The target is photoactive yellow protein from Burkholderiales.

Target sequence: MNNELLAFDTPGLCATLNALPAEELDALPYGVIGFDASGHIQRYNAHESKAAMFDPKVVVGQHVFVELAPCFNNYLVATRFEDAAAANEALDETMPYVLTFRMRPTRVQVRLLAQPEASLRFILVLRTPAPAKA

Starting minibinder sequence: NFNITKEEVEELLEPYKDYIYVEEYYDDRTDDTILNVDLYIEERRIYINIGFVFDKSNMLKKIGIFKSKSLFQ

Predicted starting complex, target first:
């Protein structure tokens, strides 16, 4: 896929991802988990499905923090989304992270995305860290 | 304020090291350090997260506890 406008670190990606059809999300080389204001998953792309070994048919509709991804149910991720929403502010934070799905620690980069105008919030997962600026 | 240091919390966790996963994060918004502790209770499929938040003087200022019950095991 030749999709430089959808790179993991692209500015303003929250709005873009809200509008993308499922097939374009599935083509991205990073994981995408999209959830609504109540925390229920609406989007779960093929890259994340294959990497985490979860079937999208089972994942969509589940709660992102208390059901799918307990490793995000903490001060670092769940609370950041809650704080941004309470303040009516956008969230766009990228940080190194350790996934503990099935208690198998995996070092990744995560990007947390939300904005007041968009219906979906996102956690993006990059298992191959983006290269340093060339 | 709890009047306890990050090193003292780490010592309290040591007996449980085989049952928990511990990772340290830095929050650049607040200059806090977060000691993120995950415990999985396999028989119940319950995940417990305990976040220990330390100020820039390495003193504990907050504890958050989060519970999840995963159906994916």
């Amino acid at each position: 896929m030749n999709n430089e406008l959808l790179a993991f670190d692209t500015p303003g990606l929250c709005a873009t991802l809200n509008a993308l059809p499922a097939e374009e999300l599935d083509a991205l080389p990073y994981g995408v988990i999209g959830f609504d204001a109540s925390g229920h998953i609406q989007r779960y792309n093929a890259h994340e499905s294959k990497a985490a070994m979860f079937d999208p048919k089972v994942v969509v509709g589940q709660h992102v923090f208390v059901e799918l991804a307990p490793c995000f149910n903490n001060y670092l991720v769940a609370t950041r989304f809650e704080d941004a929403a309470a303040a009516n502010e956008a969230l766009d934070e990228t940080m190194p992270y350790v996934l503990t799905f099935r208690m198998r620690p995996t070092r990744v980069q995560v990007r947390l995305l939300a904005q007041p105008e968009a219906s979906l919030r996102f956690i993006l997962v990059l298992r191959t860290p983006a290269p340093a600026k060339a | 304020n709890f009047n306890i240091t990050k090193e003292e919390v780490e010592e309290l966790l040591e007996p449980y090291k085989d049952y928990i996963y511990v990772e340290e994060y830095y929050d650049d918004r607040t200059d806090d350090t977060i000691l993120n502790v995950d415990l999985y209770i396999e028989e119940r499929r319950i995940y417990i997260n305990i976040g220990f938040v330390f100020d820039k003087s390495n003193m504990l200022k907050k504890i958050g506890i989060f519970k999840s019950k995963s159906l994916f095991q």

All structures and binding outcomes here are computed predictions, and none has been measured experimentally.

Round 1 applies Y47F and F72W to the starting binder. Tyr47 rests on target Pro70, and loop residue Phe72 on target Phe54, Val58 and Leu68. The modelled interface improves, and this variant becomes the current lead. Phe47 adds target Cys71 and Met103, while Trp72 keeps only Phe54. Binder Asp38 engages target Thr100 and Met103, and binder Arg29 gains a salt bridge to target Asp83. Dropping the hydroxyl at 47 may suit its nonpolar surroundings, though neither edit is tested alone.

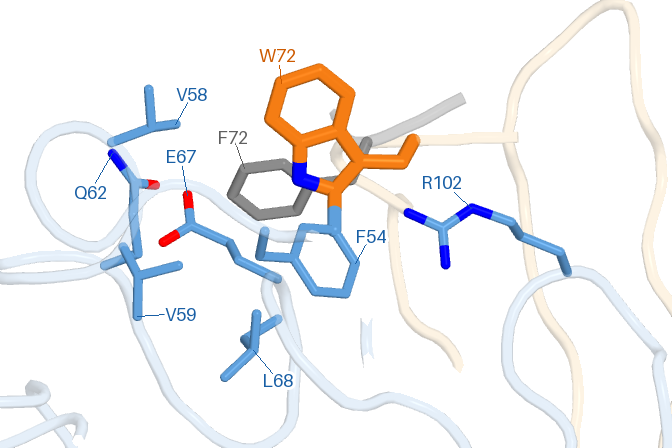
F72W, with the old side chain gray, the new one orange, and target residues including Phe54, Val58 and Leu68 blue. In every panel, a dashed line is a polar contact in that particular model; some don't hold up in repeat predictions, and the text doesn't count them.

Round 2 tries R29Y and Q73N. Loop residue Arg29 pairs with target Asp83 while lying against the like-charged target Arg80; Gln73 grazes target Arg102. The variant is a poorer predicted binder than the current lead. Tyr29 finds no stable partner, Asn73 still grazes Arg102, and binder Phe47 leaves target Cys71. Lost contacts around 29 or 47 may contribute.

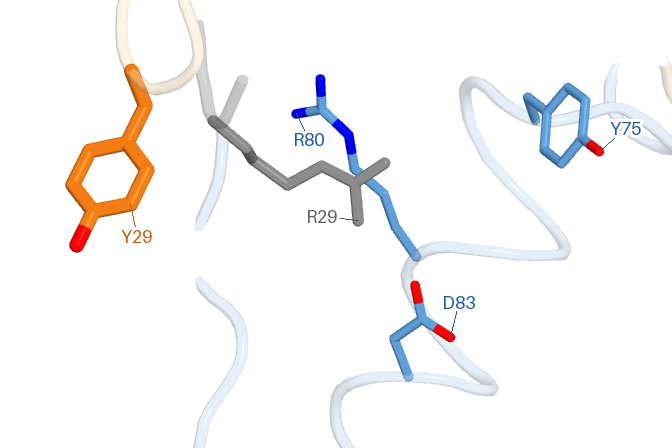
R29Y near target Tyr75, Arg80 and Asp83.

Round 3 pairs R29Y with E43K, replacing the arginine beside target Arg80 and Asp83 and a loop glutamate with no regular target contact. The pair is expected to reduce affinity. Tyr29 now leans on target Glu93, Lys43 stays unengaged, and binder Asp38 leaves target Met103. The new packing apparently does not offset the other changes.

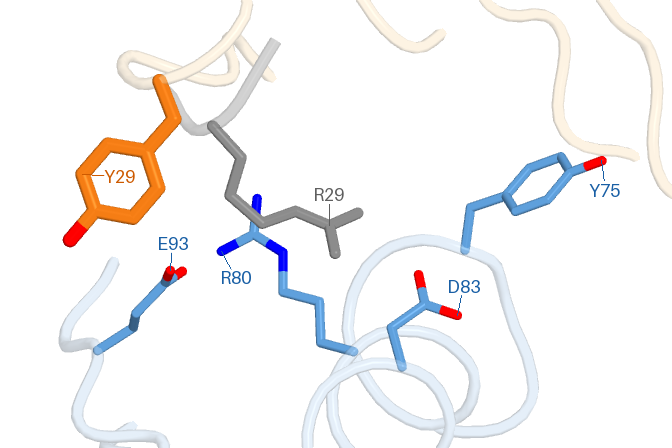
R29Y with target Arg80, Asp83 and Glu93.

Round 4 makes N36L and L71Y. Asn36, on strand 2, skims target Asn74 and Leu76; loop residue Leu71 sits against target Gln62, Glu67 and Leu68, with a backbone hydrogen bond to Glu67. Predicted affinity is about unchanged, and the current lead stays. Leu36 settles onto Asn74 and Leu76, while Tyr71 disengages. A gain on the strand may cancel a loss in the loop.

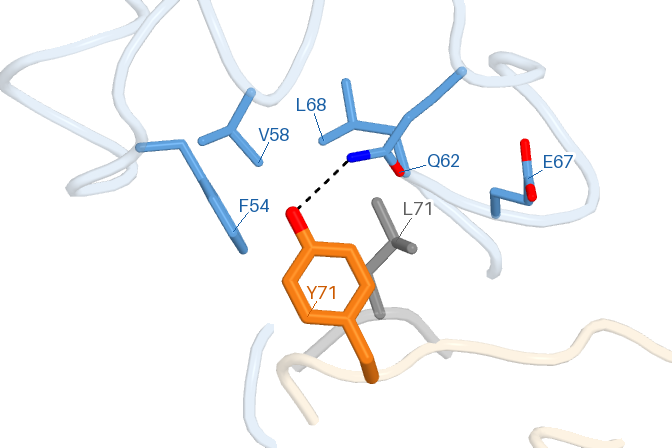
L71Y beside target Gln62, Glu67 and Leu68.

Round 5 introduces W72I and Q73E at the binder's tail, where Trp72 contacts target Phe54 and Gln73 brushes target Arg102. The modelled interface deteriorates sharply. Both new residues keep those partners, but binder Asp38 loses target Thr100 and Met103, and binder Phe47 also loses Met103. A large ring at 72 may help seat this region, although the added charge at 73 could matter too.

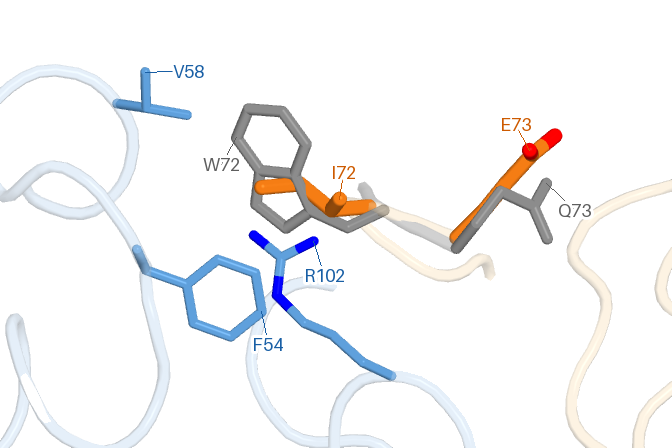
W72I and Q73E with target Phe54, Val58 and Arg102.

Round 6 tests Y25I and K69V. Tyr25, on strand 1, lies on target Leu76 and Tyr97 and hydrogen-bonds to the backbone of target Val98; Lys69 pairs backbone to backbone with target Val66. The result is a poorer predicted binder. Val69 preserves its bond, but Ile25 retains only Leu76, and binder Tyr21 lifts off target Val98, Thr100 and Pro105. Isoleucine lacks tyrosine's reach and hydroxyl, which plausibly loosens the strand.

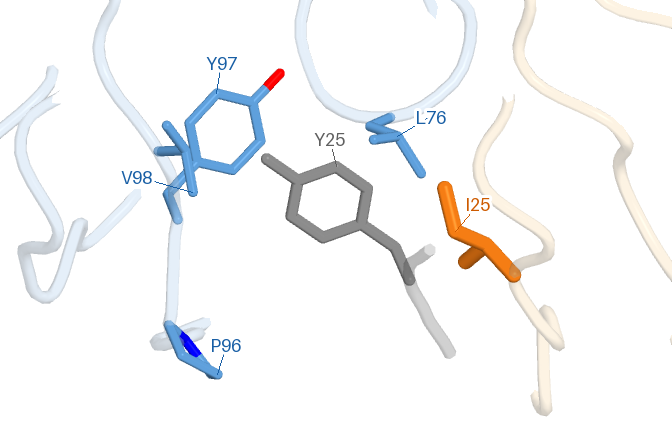
Y25I against target Leu76, Tyr97 and Val98.

Round 7 combines F66D and L71V. Phe66, on strand 4, covers target Asn73, Asn74 and Tyr75, and Leu71 meets target Gln62, Glu67 and Leu68. These edits are expected to reduce affinity greatly. The binder cannot be placed reliably, so its new contacts are unknown. Burying a carboxylate in place of an aromatic ring is a likely cause, with the shorter valine possibly contributing.

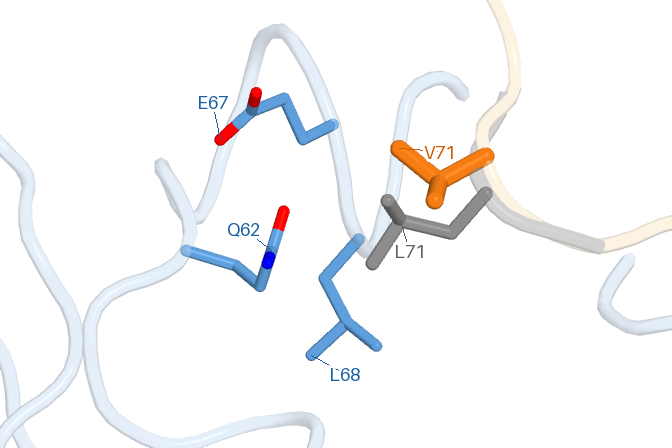
L71V near target Gln62, Glu67 and Leu68.

Round 8 brings Y25F and S68L. Tyr25 contacts target Leu76, Tyr97 and Val98. Ser68, on strand 4, nestles against target Val66 and Pro70 and hydrogen-bonds to target Asn73 and the Phe65 backbone. This is a far poorer predicted binder, with no dependable bound arrangement. Both edits remove a hydroxyl, and leucine may be too bulky for the serine's site.

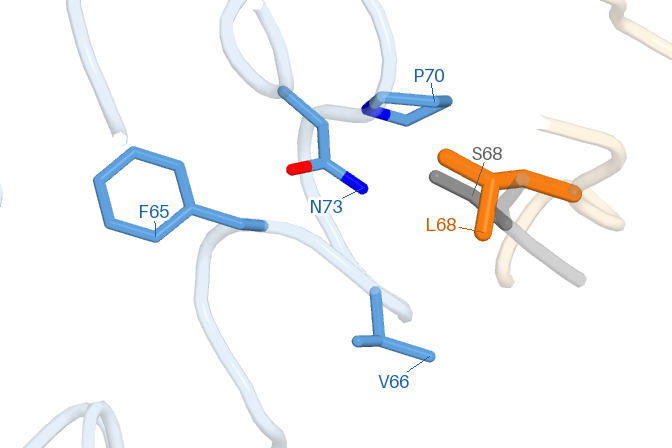
S68L among target Phe65, Val66, Pro70 and Asn73.

Round 9 makes I34L and K69W. Ile34, on strand 2, touches target Leu76, and the Lys69 backbone bonds to target Val66. The modelled interface deteriorates. Leu34 adds target Tyr75 and Trp69 keeps the backbone bond, while binder Arg29 loses its bridge to target Asp83. The contacts at the edited positions do not explain the decline.

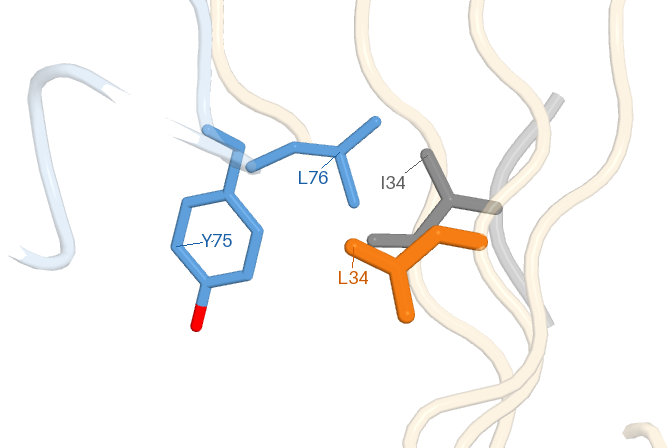
I34L beside target Tyr75 and Leu76.

Round 10 tries Y21M and R29Q. Tyr21, on strand 1, spans target Val98, Thr100 and Pro105, and Arg29 meets target Arg80 and Asp83. The combination is expected to reduce affinity. Met21 holds only Thr100, Gln29 hydrogen-bonds to target Glu93, and binder Asp38 loses target Thr100 and Met103. A flexible methionine probably covers this patch less well than a ring, though the edits' effects cannot be separated.

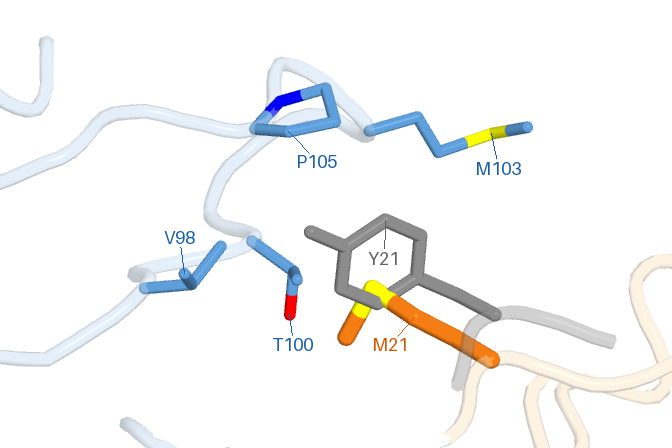
Y21M with target Val98, Thr100 and Pro105.

Round 11 applies R29E and N36G. Arg29 bridges to target Asp83, and Asn36 lightly contacts target Asn74 and Leu76. The modelled interface deteriorates severely. Glu29 sits near the similarly negative target Glu93, and Gly36 has no lasting contact. Binder Glu23 loses its salt bridge to target Arg107, and binder Tyr25 its bond to target Val98. Charge repulsion and a strand made flexible by glycine could both be responsible.

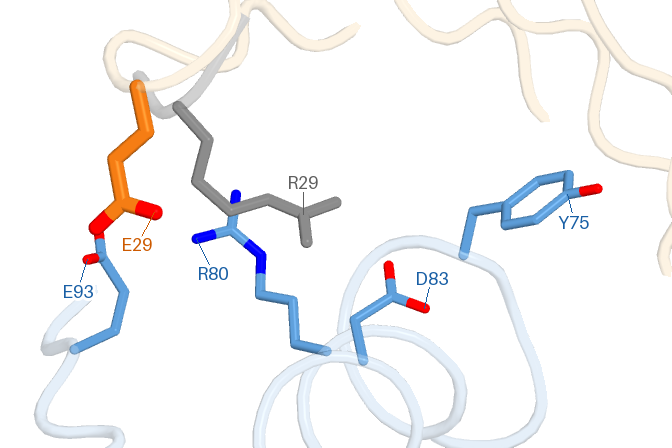
R29E near target Arg80, Asp83 and Glu93.

Round 12 tests D27E and K67W. Asp27, on strand 1, forms a salt bridge with target Arg80, and the Lys67 backbone bonds to target Asn73. Predicted binding is comparable, so neither edit is kept. Both interactions survive, presumably because glutamate keeps the charge and the backbone bond needs no particular side chain. Binder Arg29 loses its bridge to target Asp83, suggesting that this pairing is not essential.

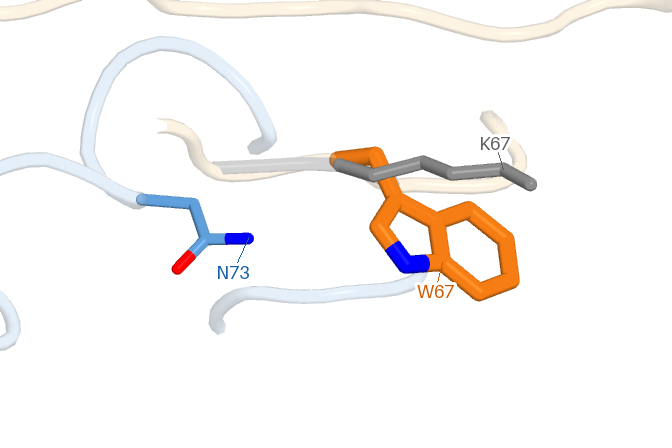
K67W beside target Asn73.

Round 13 joins Y25I and S68R. Tyr25 engages target Leu76, Tyr97 and Val98, while Ser68 fits among target Phe65, Val66, Pro70 and Asn73. The edits are expected to reduce affinity steeply, and no trustworthy complex emerges. The drop exceeds that with Y25I in round 6, which suggests that arginine overcrowds the site at 68.

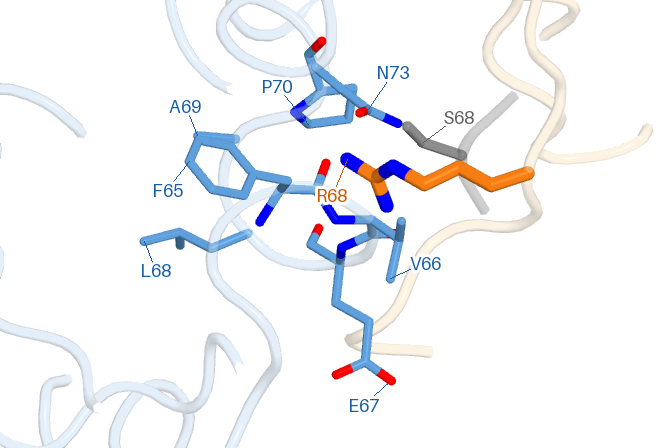
S68R, laid onto the earlier design's pose, among target Phe65, Val66, Pro70 and Asn73.

Round 14 makes E7K and R29Y. Glu7, in the binder's helix, has no consistent target partner; Arg29 adjoins target Arg80 and Asp83. The variant is a poorer predicted binder. Lys7 remains free, Tyr29 only skims target Glu89, and binder Asp38 parts from target Thr100 and Met103. These losses may matter, but so may the charge reversal in the helix.

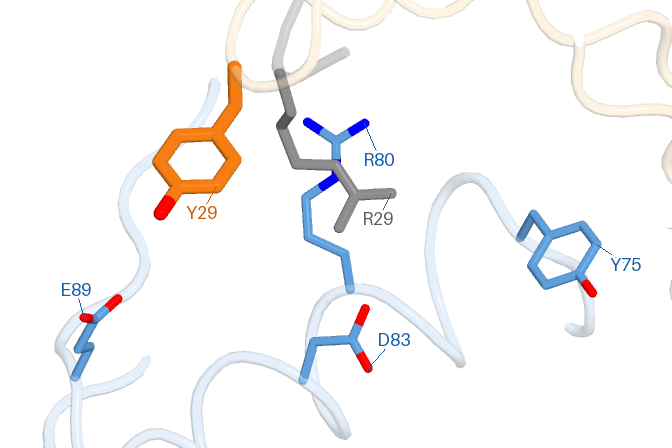
R29Y with target Arg80, Asp83 and Glu89.

Round 15 introduces D27S and F47Q. Asp27 pairs with target Arg80, and Phe47, on strand 3, presses against target Pro70, Cys71 and Met103. The modelled interface deteriorates. Ser27 loses contact, Gln47 keeps only Pro70 while adding a bond to its backbone, and binder Tyr21 slips from target Thr100 and Pro105. The new hydrogen bond seems insufficient to replace the salt bridge and nonpolar packing.

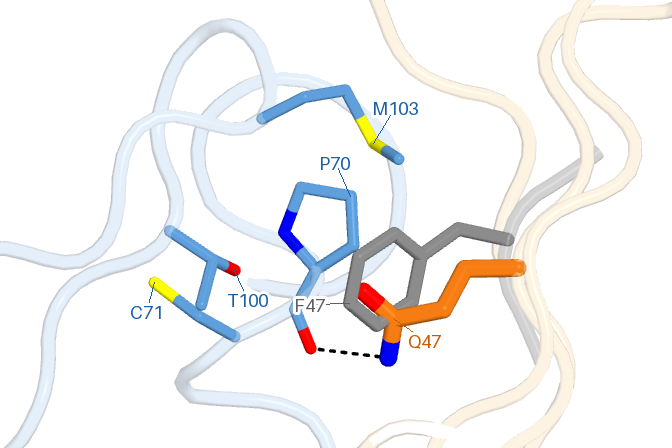
F47Q against target Pro70, Cys71 and Met103.

Round 16 pairs K62E with S68L, both on strand 4. Lys62 lies along target Tyr75, and Ser68 hydrogen-bonds to target Phe65 and Asn73. This is a much poorer predicted binder, whose position on the target is uncertain. Enlarging Ser68 has now given this result with different companion edits, pointing to crowding as a shared cause.

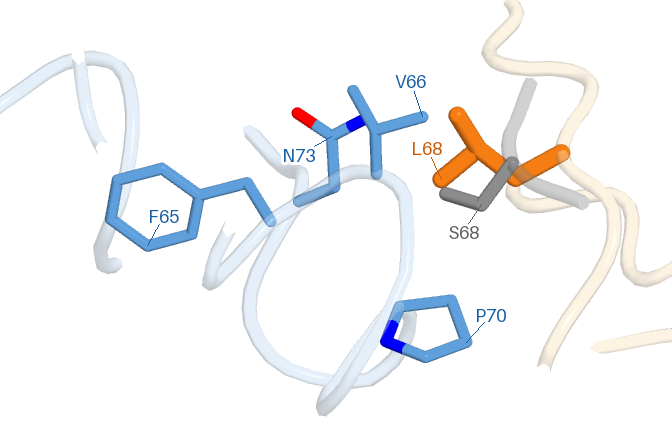
S68L with target Phe65, Val66, Pro70 and Asn73.

Round 17 tries E23Q and N36Q. Glu23, on strand 1, touches target Val98 and bridges to target Arg107; Asn36 just reaches target Asn74 and Leu76. Together the edits are expected to reduce affinity. Gln23 trades the salt bridge for a bond to the Val98 backbone, and Gln36 hydrogen-bonds to target Asn74 and Tyr97. The charge pair may be worth more than these neutral bonds, which must compete with water.

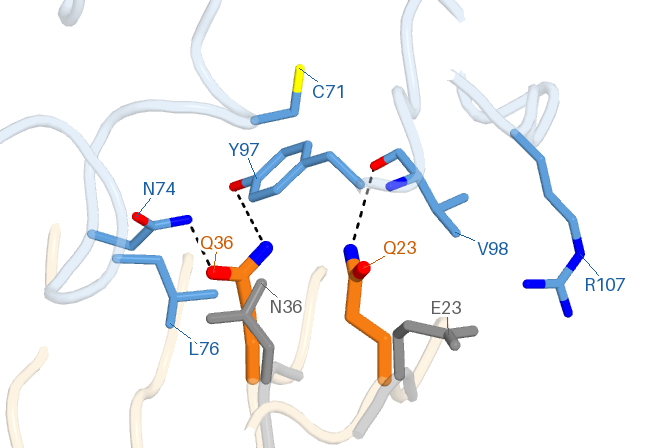
N36Q and E23Q near target Asn74, Tyr97, Val98 and Arg107.

Round 18 makes S70T and L71I in the tail loop. Ser70 grazes target Glu67, and Leu71 contacts target Gln62, Glu67 and Leu68. The pair is expected to enhance affinity, and both edits enter the current lead. Thr70 rests on target Pro70, and Ile71 keeps leucine's contacts. Binder Trp72 gains a hydrogen bond to the target Leu68 backbone, while binder Lys67 loses its bond to target Asn73. The beta-branched side chains may steady the loop in a well-fitting shape.

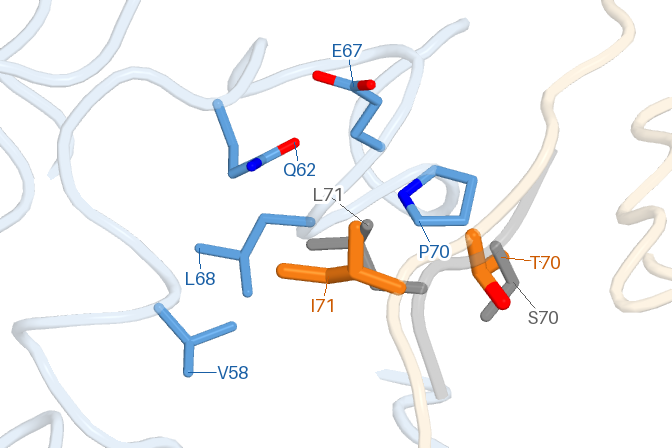
L71I and S70T with target Gln62, Glu67, Leu68 and Pro70.

Round 19 applies R29Y and D32N. Arg29 still meets target Arg80 and Asp83, and Asp32, on strand 2, has no persistent contact. The modelled interface holds about level, and the current lead stays. Neither new residue engages the target, and binder Asp38 leaves target Met103. The contacts do not explain why R29Y is tolerated here; the revised tail or the different companion edit may account for it.

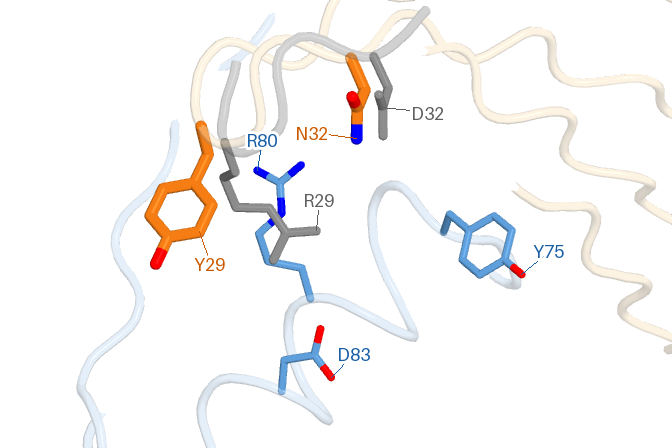
R29Y and D32N near target Tyr75, Arg80 and Asp83.

The best design overall comes from round 18 and carries Y47F, S70T, L71I and F72W. It is a far better predicted binder than the start, with a confidently modelled interface.

Final sequence: NFNITKEEVEELLEPYKDYIYVEEYYDDRTDDTILNVDLYIEERRIFINIGFVFDKSNMLKKIGIFKSKTIWQ

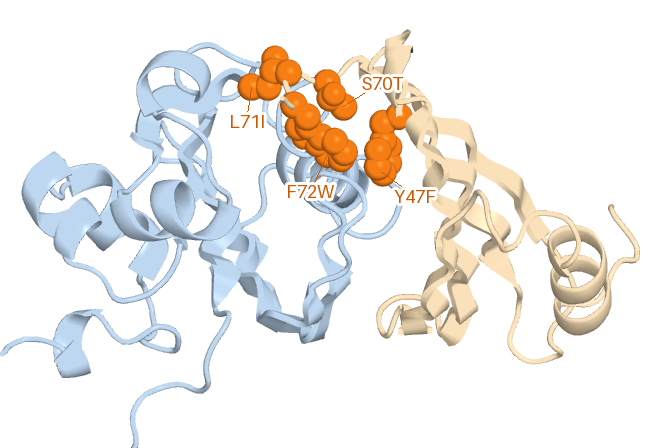
The whole final complex, with the target pale blue, the binder pale orange, and side chains that differ from the start as orange spheres.

The predictions favor a binder that lays aromatic rings across this target: Tyr21 on target Val98, Thr100 and Pro105, Tyr25 on target Leu76 and Tyr97, Phe47 on target Pro70, Cys71 and Met103, and Phe66 on target Asn73 through Tyr75. They also favor acidic residues at binder positions 23 and 27, facing target Arg107 and Arg80, and a small hydrogen-bonding serine at 68. In the binder's tail, the preferred combination is Thr70, Ile71 and Trp72, whose ring finally reaches target Phe54, Pro70, Phe101 and Arg102, while the backbone at 69 and 71 pairs with target Val66 and Glu67. Binder Arg29 is a reasonable choice, though its value appears to depend on context.

Because edits come in pairs, these assignments remain inferences. The predictions most strongly disfavor designs with bulk at binder position 68, aspartate at 66 with valine at 71, glutamate at 29 with glycine at 36, or isoleucine at 72 with glutamate at 73. They also argue against giving up the interface's rings or its acidic salt bridges in exchange for extra neutral hydrogen bonds.